# Reading an antibody interface on fission yeast profilin

The target was profilin, a small actin-binding protein, from Schizosaccharomyces pombe. The site lay mainly on helices near the two ends of its chain, and the binder was an antibody Fv, made of a heavy and a light variable domain. Every structure and every effect on binding described here was computed, not measured.

Profilin sequence: MSWQAYVDTSLLGTGKIDRAAIVSRAGDSVWAASAGFNLSPQEIQGLAAGFQDPPSMFGTGIILAGQKYITIRAEGRSIYGKLQKEGIICVATKLCILVSHYPETTLPGEAAKITEALADYLVGVGY

Starting Fv: VH: EVQLVESGAEVKKPGSSVKVSCKASGYTFTSYGIHWVRQAPGQGLEWMGGIIPILLLRYYAQKFQGRVTITADESTSTAYMELSSLRSEDTAVYYCARADYRRGNLMDVWGQGTTVTVSS VL: QSALTQPASVSGSLGQSVTISCTGTSSDVGRLRHLSWYQQHPGKAPNLMIYETTRQSGVSNRFSGSKSGNTASLTISGLQAEDEADYYCSSLDPNLNTVFGGGTKLTVL

Predicted structure:
Amino acid sequence: MSWQAYVDTSLLGTGKIDRAAIVSRAGDSVWAASAGFNLSPQEIQGLAAGFQDPPSMFGTGIILAGQKYITIRAEGRSIYGKLQKEGIICVATKLCILVSHYPETTLPGEAAKITEALADYLVGVGY
Amino acid sequence: EVQLVESGAEVKKPGSSVKVSCKASGYTFTSYGIHWVRQAPGQGLEWMGGIIPILLLRYYAQKFQGRVTITADESTSTAYMELSSLRSEDTAVYYCARADYRRGNLMDVWGQGTTVTVSS
Amino acid sequence: QSALTQPASVSGSLGQSVTISCTGTSSDVGRLRHLSWYQQHPGKAPNLMIYETTRQSGVSNRFSGSKSGNTASLTISGLQAEDEADYYCSSLDPNLNTVFGGGTKLTVL
Repeated sequence: MSWQAYVDTSLLGTGKIDRAAIVSRAGDSVWAASAGFNLSPQEIQGLAAGFQDPPSMFGTGIILAGQKYITIRAEGRSIYGKLQKEGIICVATKLCILVSHYPETTLPGEAAKITEALADYLVGVGY
Repeated sequence: EVQLVESGAEVKKPGSSVKVSCKASGYTFTSYGIHWVRQAPGQGLEWMGGIIPILLLRYYAQKFQGRVTITADESTSTAYMELSSLRSEDTAVYYCARADYRRGNLMDVWGQGTTVTVSS
Repeated sequence: QSALTQPASVSGSLGQSVTISCTGTSSDVGRLRHLSWYQQHPGKAPNLMIYETTRQSGVSNRFSGSKSGNTASLTISGLQAEDEADYYCSSLDPNLNTVFGGGTKLTVL
């Protein structure tokens, strides 16, 4: 299965996540992204750095696709943010970072469950 | 108690299809995958494919590609395996198993098996 | 296509130890990723015994697993009559398919 298929099927296909991307753990490349979810080099570098020091993200927020999210969780492999009733779920594996945006109509816990499940799967198969 | 209960035995003619169900209970259905393994009389275990329902991911062994369809219904906690264009060689016991995709699809709980006999 | 090779049969006397081997046949399966062992009694579904080298809940400590290079081993000490069964190893191949070994029939003498 291609990286784009994970974004399209396992994240977007659930109907709970409306924008998503998979980026390298080093924060130097985008492996897949939904249409219009444009992550800049600076944004993915900042996200990758956040996983090296998760508590710092509470001070800086999470900046993705030109939006700043208030950090509500940053520990271990998981960094979650909110912007009003929408939010962002970021989960790191050994080799990549999953990024899911959820709309107001999605419960944050549902978006997190789906994104964490995909991370568990990717780790289980070596990524 | 974690249980997988499969549908009853089937006798089929060559060229027809069979659909075996696997009802899961005792755990959160969406937290695991369901994989299908068959065993012809006197033979070893043969992996057919699987599904991870929460991720909408399906896998098929190359040997069965085009003949097998694996689906799941979250609302009833039930997985299905349909095998088409049956031949006498498809006579086997068909097992479903709960697969832990966190541990490389490790199959930690198995159904009782469904015997499918294909004869003219 | 034989990706995992097991002996067709092994035997041992009551109270003895026996080892069942599982060997990856190519560089692709030589890593034995997510190596697991299943026990199957006649007419019954397989039962998960060991994941990598860790015994599963309820499995006797007479069962142990090891892995070295492209070969994994299941060792059963203190053989008992109920250990007579078929044993399968399983691994994940590079295409993320589950592969089973051909199975080993253990006879307790």

Numbering runs sequentially along each chain and follows no antibody scheme. Antibody residues are marked heavy or light, and the others belong to profilin. The site included Met1, Tyr6, Ser10, Gly13 and Thr14 near the N-terminus, and a helical face running from Lys113 to Val125. Each mutant was compared with the reference, the best design up to that point, beginning with the starting Fv.

## The heavy-chain loops across the helices

The first mutant combined heavy L57F with light R33M. Heavy Leu57, in CDR-H2, had rested against Met1, Tyr6 and Tyr121, while light Arg33, in CDR-L1, had only grazed Val125. Predicted binding was greatly reduced. The phenylalanine kept the leucine's partners and added Ser10, and the methionine made no lasting contact. Elsewhere, light-chain packing increased, but Asp120 lost its salt bridge to heavy Arg102 and its contact with heavy Tyr101. This mutant alone could not show which change was responsible.

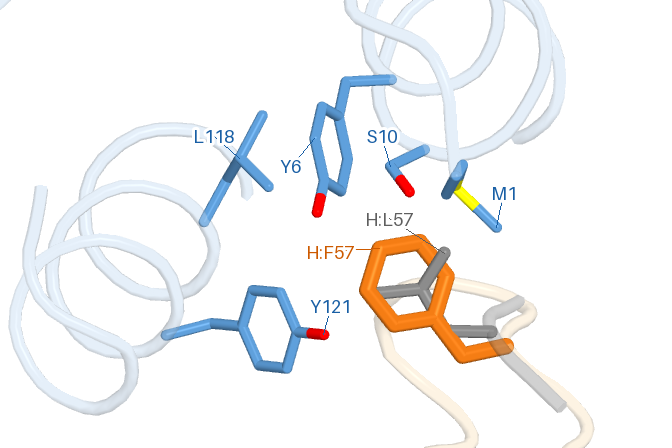
Heavy L57F is shown with the old side chain in gray, the new one in orange, and profilin Met1, Tyr6, Ser10, Leu118 and Tyr121 in blue. In every panel, a dashed line is a polar contact in that particular model; the text counts only contacts that most of the models share.

Heavy T30N replaced a CDR-H1 threonine that had formed a hydrogen bond to Lys113. The mutant ranked about level with the reference and was not kept. The asparagine had no stable partner on profilin, so the bond was probably worth little, as is common when water can satisfy both groups instead.

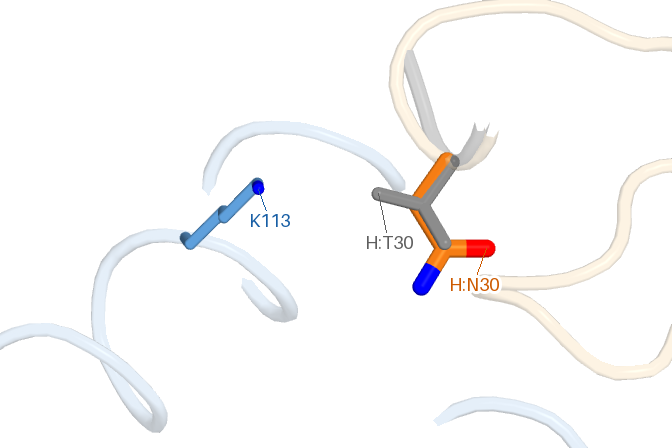
Heavy T30N is shown beside profilin Lys113.

In CDR-H2, heavy I54S changed an isoleucine that had lain against Lys113, Ile114 and Ala117. Computed binding went down. Serine held none of these contacts, and although new ones formed at Thr9 and Gly124, packing on Ser10 and Asp120 was lost. A small polar side chain probably could not cover the largely nonpolar patch, to which even a lysine can contribute through its hydrocarbon stem.

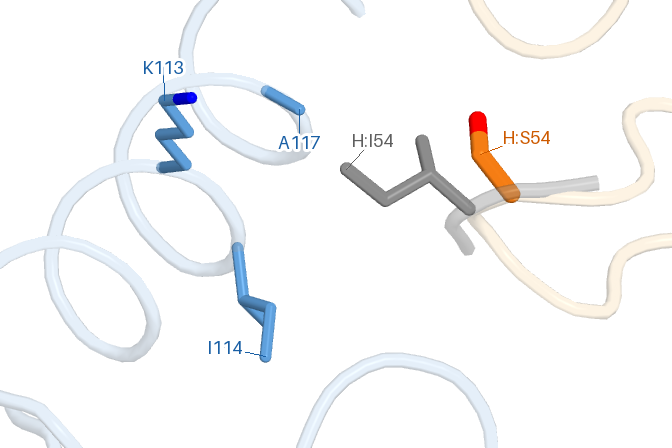
Heavy I54S is shown with profilin Lys113, Ile114 and Ala117.

Heavy R102N altered the CDR-H3 arginine that had both leaned on Asp120 and formed a salt bridge with it. This was a much poorer predicted binder. The asparagine still touched Asp120 but had no charge to pair with it, and heavy Leu56 lost Thr14, while the light chain gained contacts at Tyr121 and Val125. The lost charge, the shorter reach or both may have mattered.

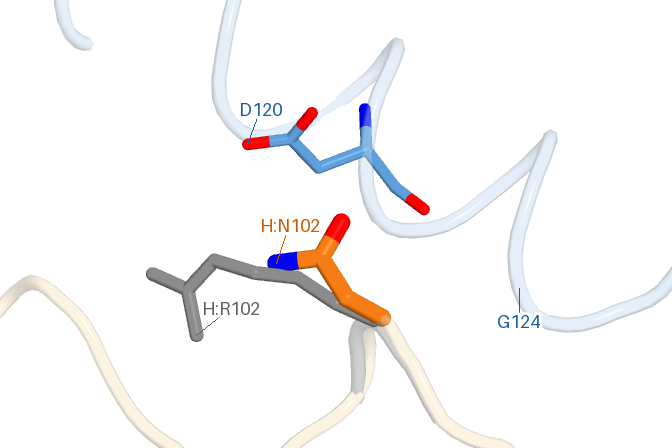
Heavy R102N is shown near profilin Asp120 and Gly124.

Heavy L57F was then made alone, again replacing the leucine among Met1, Tyr6 and Tyr121. It ranked far lower, so this change was enough for a large loss without light R33M. The ring touched the same residues, and new contacts appeared at Gly124 and Val125, but heavy Leu55 no longer met Tyr121. The bulkier ring may have disturbed the fit of its neighbor.

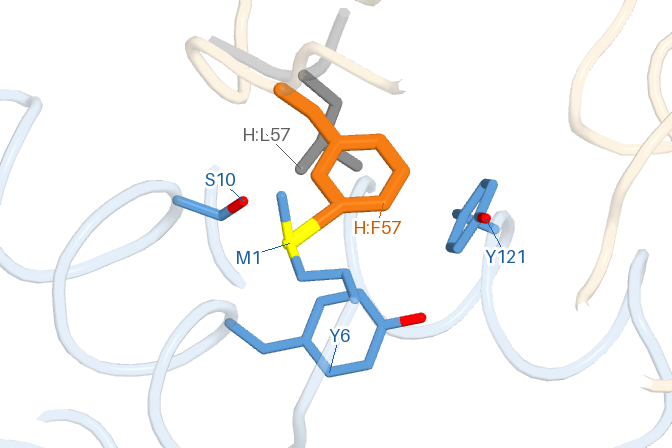
Heavy L57F is shown among profilin Met1, Tyr6, Ser10 and Tyr121.

Another mutant paired heavy R102Q, at the salt bridge to Asp120, with light L96I, at a CDR-L3 leucine that had touched Val125. Predicted binding was essentially unchanged, and the reference stayed. The glutamine lay against Asp120 without a salt bridge, and the isoleucine still met Val125. The charge was therefore dispensable in this combination. Glutamine, being longer than asparagine, may have filled the arginine's place better, although compensation by the light-chain change could not be excluded.

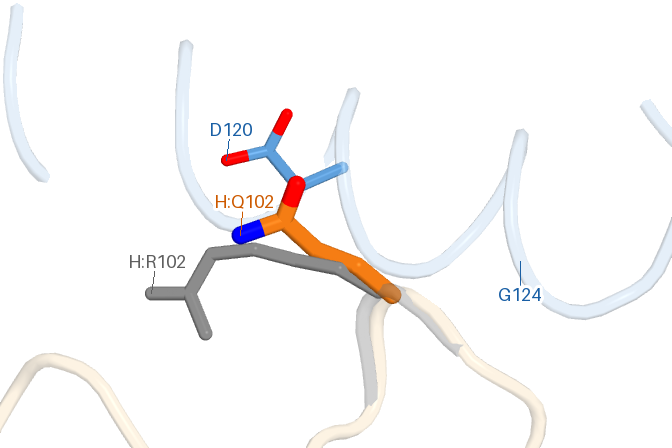
Heavy R102Q is shown near profilin Asp120 and Gly124.

## The middle of CDR-H2

Heavy L55Q changed a leucine that had spanned both helices, contacting Ser10, Ala117, Leu118 and Tyr121 while its backbone formed a hydrogen bond to Ser10. The calculation strongly disfavored it. The antibody could not be placed reliably on profilin, so no new contacts could be read. A plausible cause was the cost of burying a polar amide where leucine had matched a hydrophobic surface.

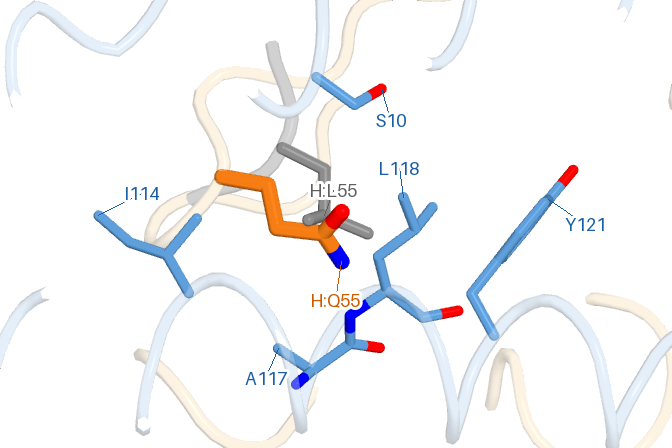
Heavy L55Q is shown with profilin Ser10, Ile114, Ala117, Leu118 and Tyr121.

Heavy L55H replaced the same bridging leucine, together with heavy I54L at the contact with Lys113, Ile114 and Ala117. Computed binding fell steeply, and again the modelled position of the antibody was too uncertain to interpret. The changes could not be separated, but the result was consistent with heavy position 55 tolerating polar groups poorly.

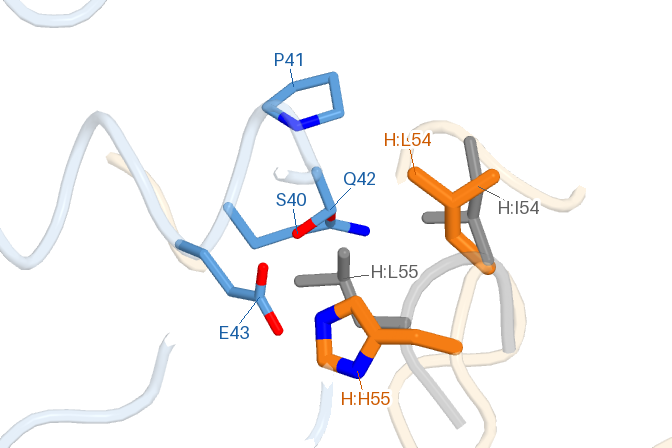
Heavy L55H and I54L are shown with the old binder laid onto the new pose, near profilin Ser40, Pro41, Gln42 and Glu43.

## The light-chain loops and CDR-H3

Light L96F put an aromatic ring in place of the leucine that had touched Val125. The mutant ranked higher and became the reference. The phenylalanine kept Val125 and also reached Tyr127, which may have provided useful extra packing in this version of the antibody.

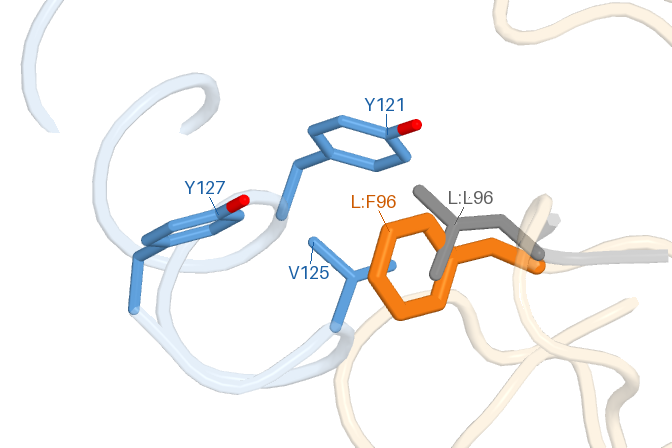
Light L96F is shown with profilin Tyr121, Val125 and Tyr127.

On that background, heavy N105M and L106I changed adjacent CDR-H3 residues, neither of which had been in regular contact with profilin. Predicted binding improved slightly, and both changes were carried forward. The methionine settled against Tyr121, while the isoleucine stayed out of contact. Heavy Gly104 also gained a backbone-to-backbone hydrogen bond with Gly124, and light His34 came against Val125. Methionine's flexible, sulfur-containing side chain suits an aromatic neighbor, but the isoleucine might have helped shape the loop, so the credit belonged to the pair.

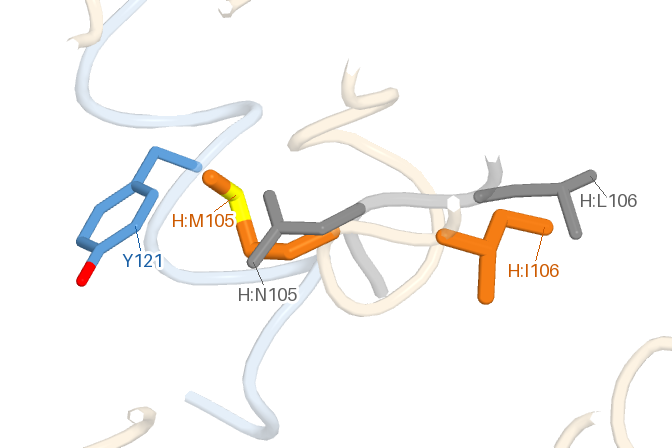
Heavy N105M and L106I are shown with profilin Tyr121.

Light T54N changed a CDR-L2 threonine that had no persistent contact with profilin. The calculation showed no real preference, and the change was dropped. The asparagine also lay away from the target, which probably explained the indifference.

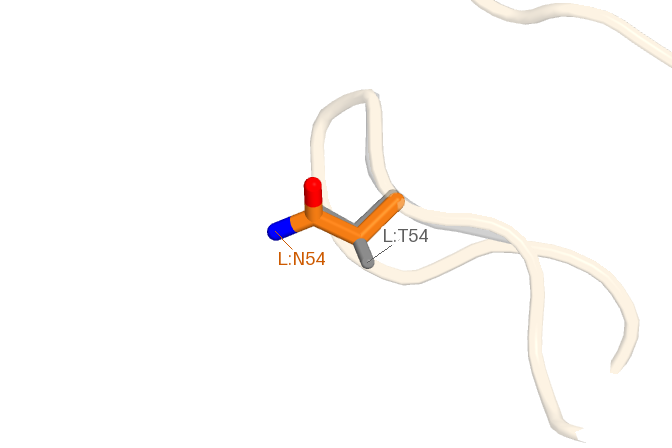
Light T54N is shown with no profilin residue close enough to be drawn.

Heavy M105W enlarged the newly introduced methionine that had rested on Tyr121. The result was a far poorer predicted binder. Tryptophan touched both Tyr121 and Val125, but the backbone bond from heavy Gly104 disappeared, as did the contacts of light His34 with Val125 and heavy Leu56 with Thr14. The rigid indole probably made room for itself at the expense of the surrounding fit.

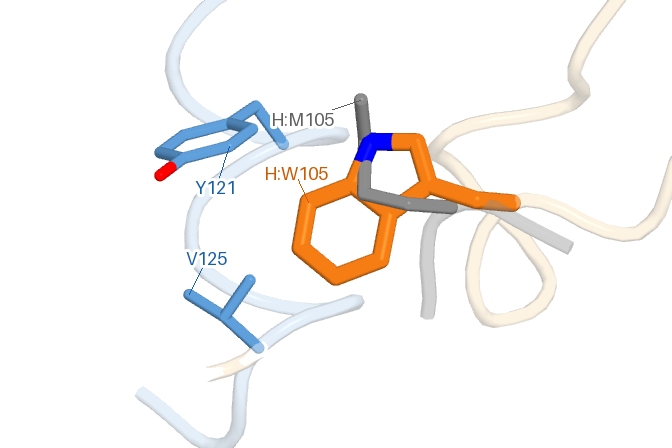
Heavy M105W is shown beside profilin Tyr121 and Val125.

## CDR-H2 against the N-terminal helix

Heavy L56S replaced a leucine that had covered Gly13 and Thr14. Predicted binding was sharply reduced. The serine only brushed Thr9 and Gly13. Heavy Tyr101 gained Ala117, but the heavy Gly104 bond and the packing of light His34 on Val125 were lost. A glycine leaves a shallow hollow on a helix, and serine was probably too small and polar to fill it.

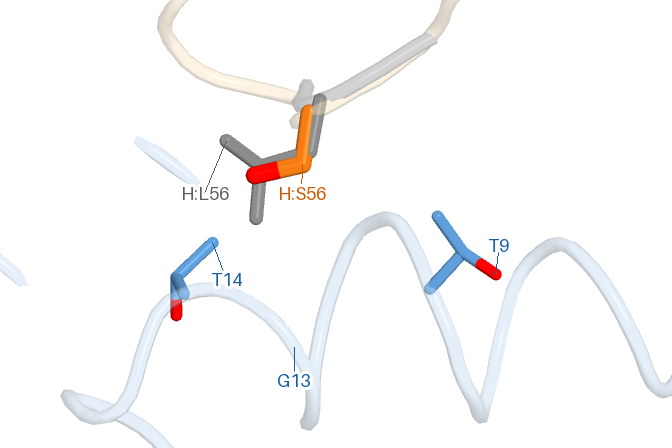
Heavy L56S is shown with profilin Thr9, Gly13 and Thr14.

Heavy L56F placed a larger side chain where that leucine had met Gly13 and Thr14. It ranked lower than the reference, though the loss was smaller than with serine. The same residues remained in contact, so the contacts did not explain the drop. A flat ring may have matched the surface less closely than a branched aliphatic side chain.

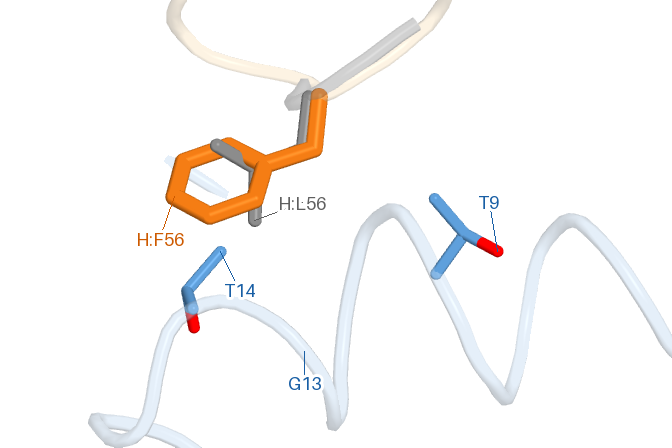
Heavy L56F is shown with profilin Thr9, Gly13 and Thr14.

## Along the C-terminal helix

Heavy I54N was combined with light F96L, which restored the original leucine. In the reference, heavy Ile54 had touched Lys113 and Ala117, and light Phe96 had touched Val125 and Tyr127. Computed binding stayed about the same, and the reference was retained. The asparagine scarcely reached Ala117, while the leucine kept both of the ring's partners. Heavy Met105 shifted from Tyr121 to Val125, heavy Leu56 gained Thr9, and some packing on Ser10 and Asp120 was lost. A level result from a pair could mean either neutral changes or opposing ones.

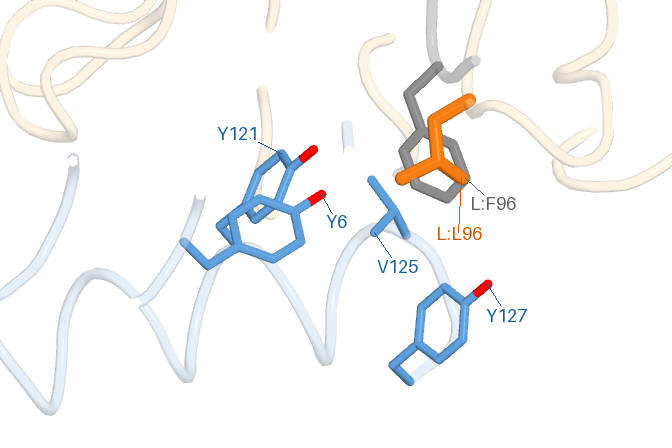
Light F96L is shown with profilin Tyr6, Tyr121, Val125 and Tyr127.

Light F96L was also made alone, removing the ring that had lain against Val125 and Tyr127. This mutant was favored by the calculation and became the reference. The leucine touched only Val125, so the contacts offered no clear reason for the gain. Phenylalanine had ranked higher before the CDR-H3 changes and leucine after them, suggesting that the preference depended on the neighboring loop, although variability in the calculation could also have contributed. The comparison further implied that heavy I54N had cancelled a gain in the preceding mutant, in keeping with the loss seen for serine there.

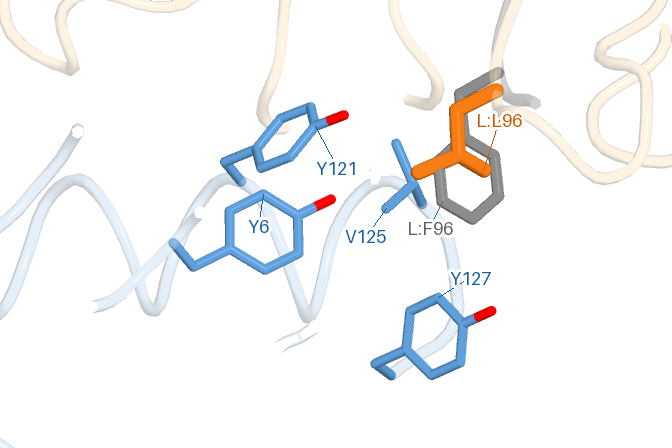
Light F96L, as a single change, is shown with profilin Tyr6, Tyr121, Val125 and Tyr127.

## The interface as a whole

That mutant was the best design overall. It differed from the starting Fv only by heavy N105M and L106I, and it ranked far higher than the start, with a confidently predicted interface.

Final Fv: VH: EVQLVESGAEVKKPGSSVKVSCKASGYTFTSYGIHWVRQAPGQGLEWMGGIIPILLLRYYAQKFQGRVTITADESTSTAYMELSSLRSEDTAVYYCARADYRRGMIMDVWGQGTTVTVSS VL: QSALTQPASVSGSLGQSVTISCTGTSSDVGRLRHLSWYQQHPGKAPNLMIYETTRQSGVSNRFSGSKSGNTASLTISGLQAEDEADYYCSSLDPNLNTVFGGGTKLTVL

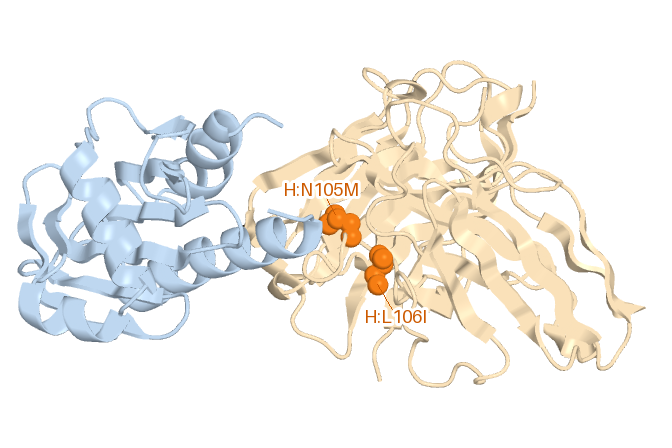
The whole final complex is shown with profilin in pale blue, the antibody in pale orange, and the side chains that differ from the start as orange spheres.

Against this face of profilin, the predictions favored a run of branched aliphatic side chains in CDR-H2. Heavy Ile54 covered Lys113 and Ala117, heavy Leu55 bridged the helices, heavy Leu56 lay over Gly13 and Thr14, and heavy Leu57 fitted among Met1, Tyr6 and Tyr121. Heavy Ile52, Tyr59 and Tyr101 also surrounded Tyr121, but were never varied.

In CDR-H3, the calculation favored methionine at heavy 105 together with isoleucine at heavy 106, accompanied by a backbone bond from heavy Gly104 to Gly124. Asp120 appeared to suit a long polar side chain at heavy 102, either arginine or possibly glutamine. With that loop in place, leucine was preferred to phenylalanine at light 96, against Val125. Heavy 30 and light 54 each accepted asparagine with little predicted effect.

The changes to avoid, by these predictions, were polar side chains at heavy 54, 55 and 56, the short asparagine at heavy 102, and bulky aromatic rings at heavy 56, 57 and 105. The modelled interface favored hydrophobic side chains of moderate size that left their neighbors' contacts intact.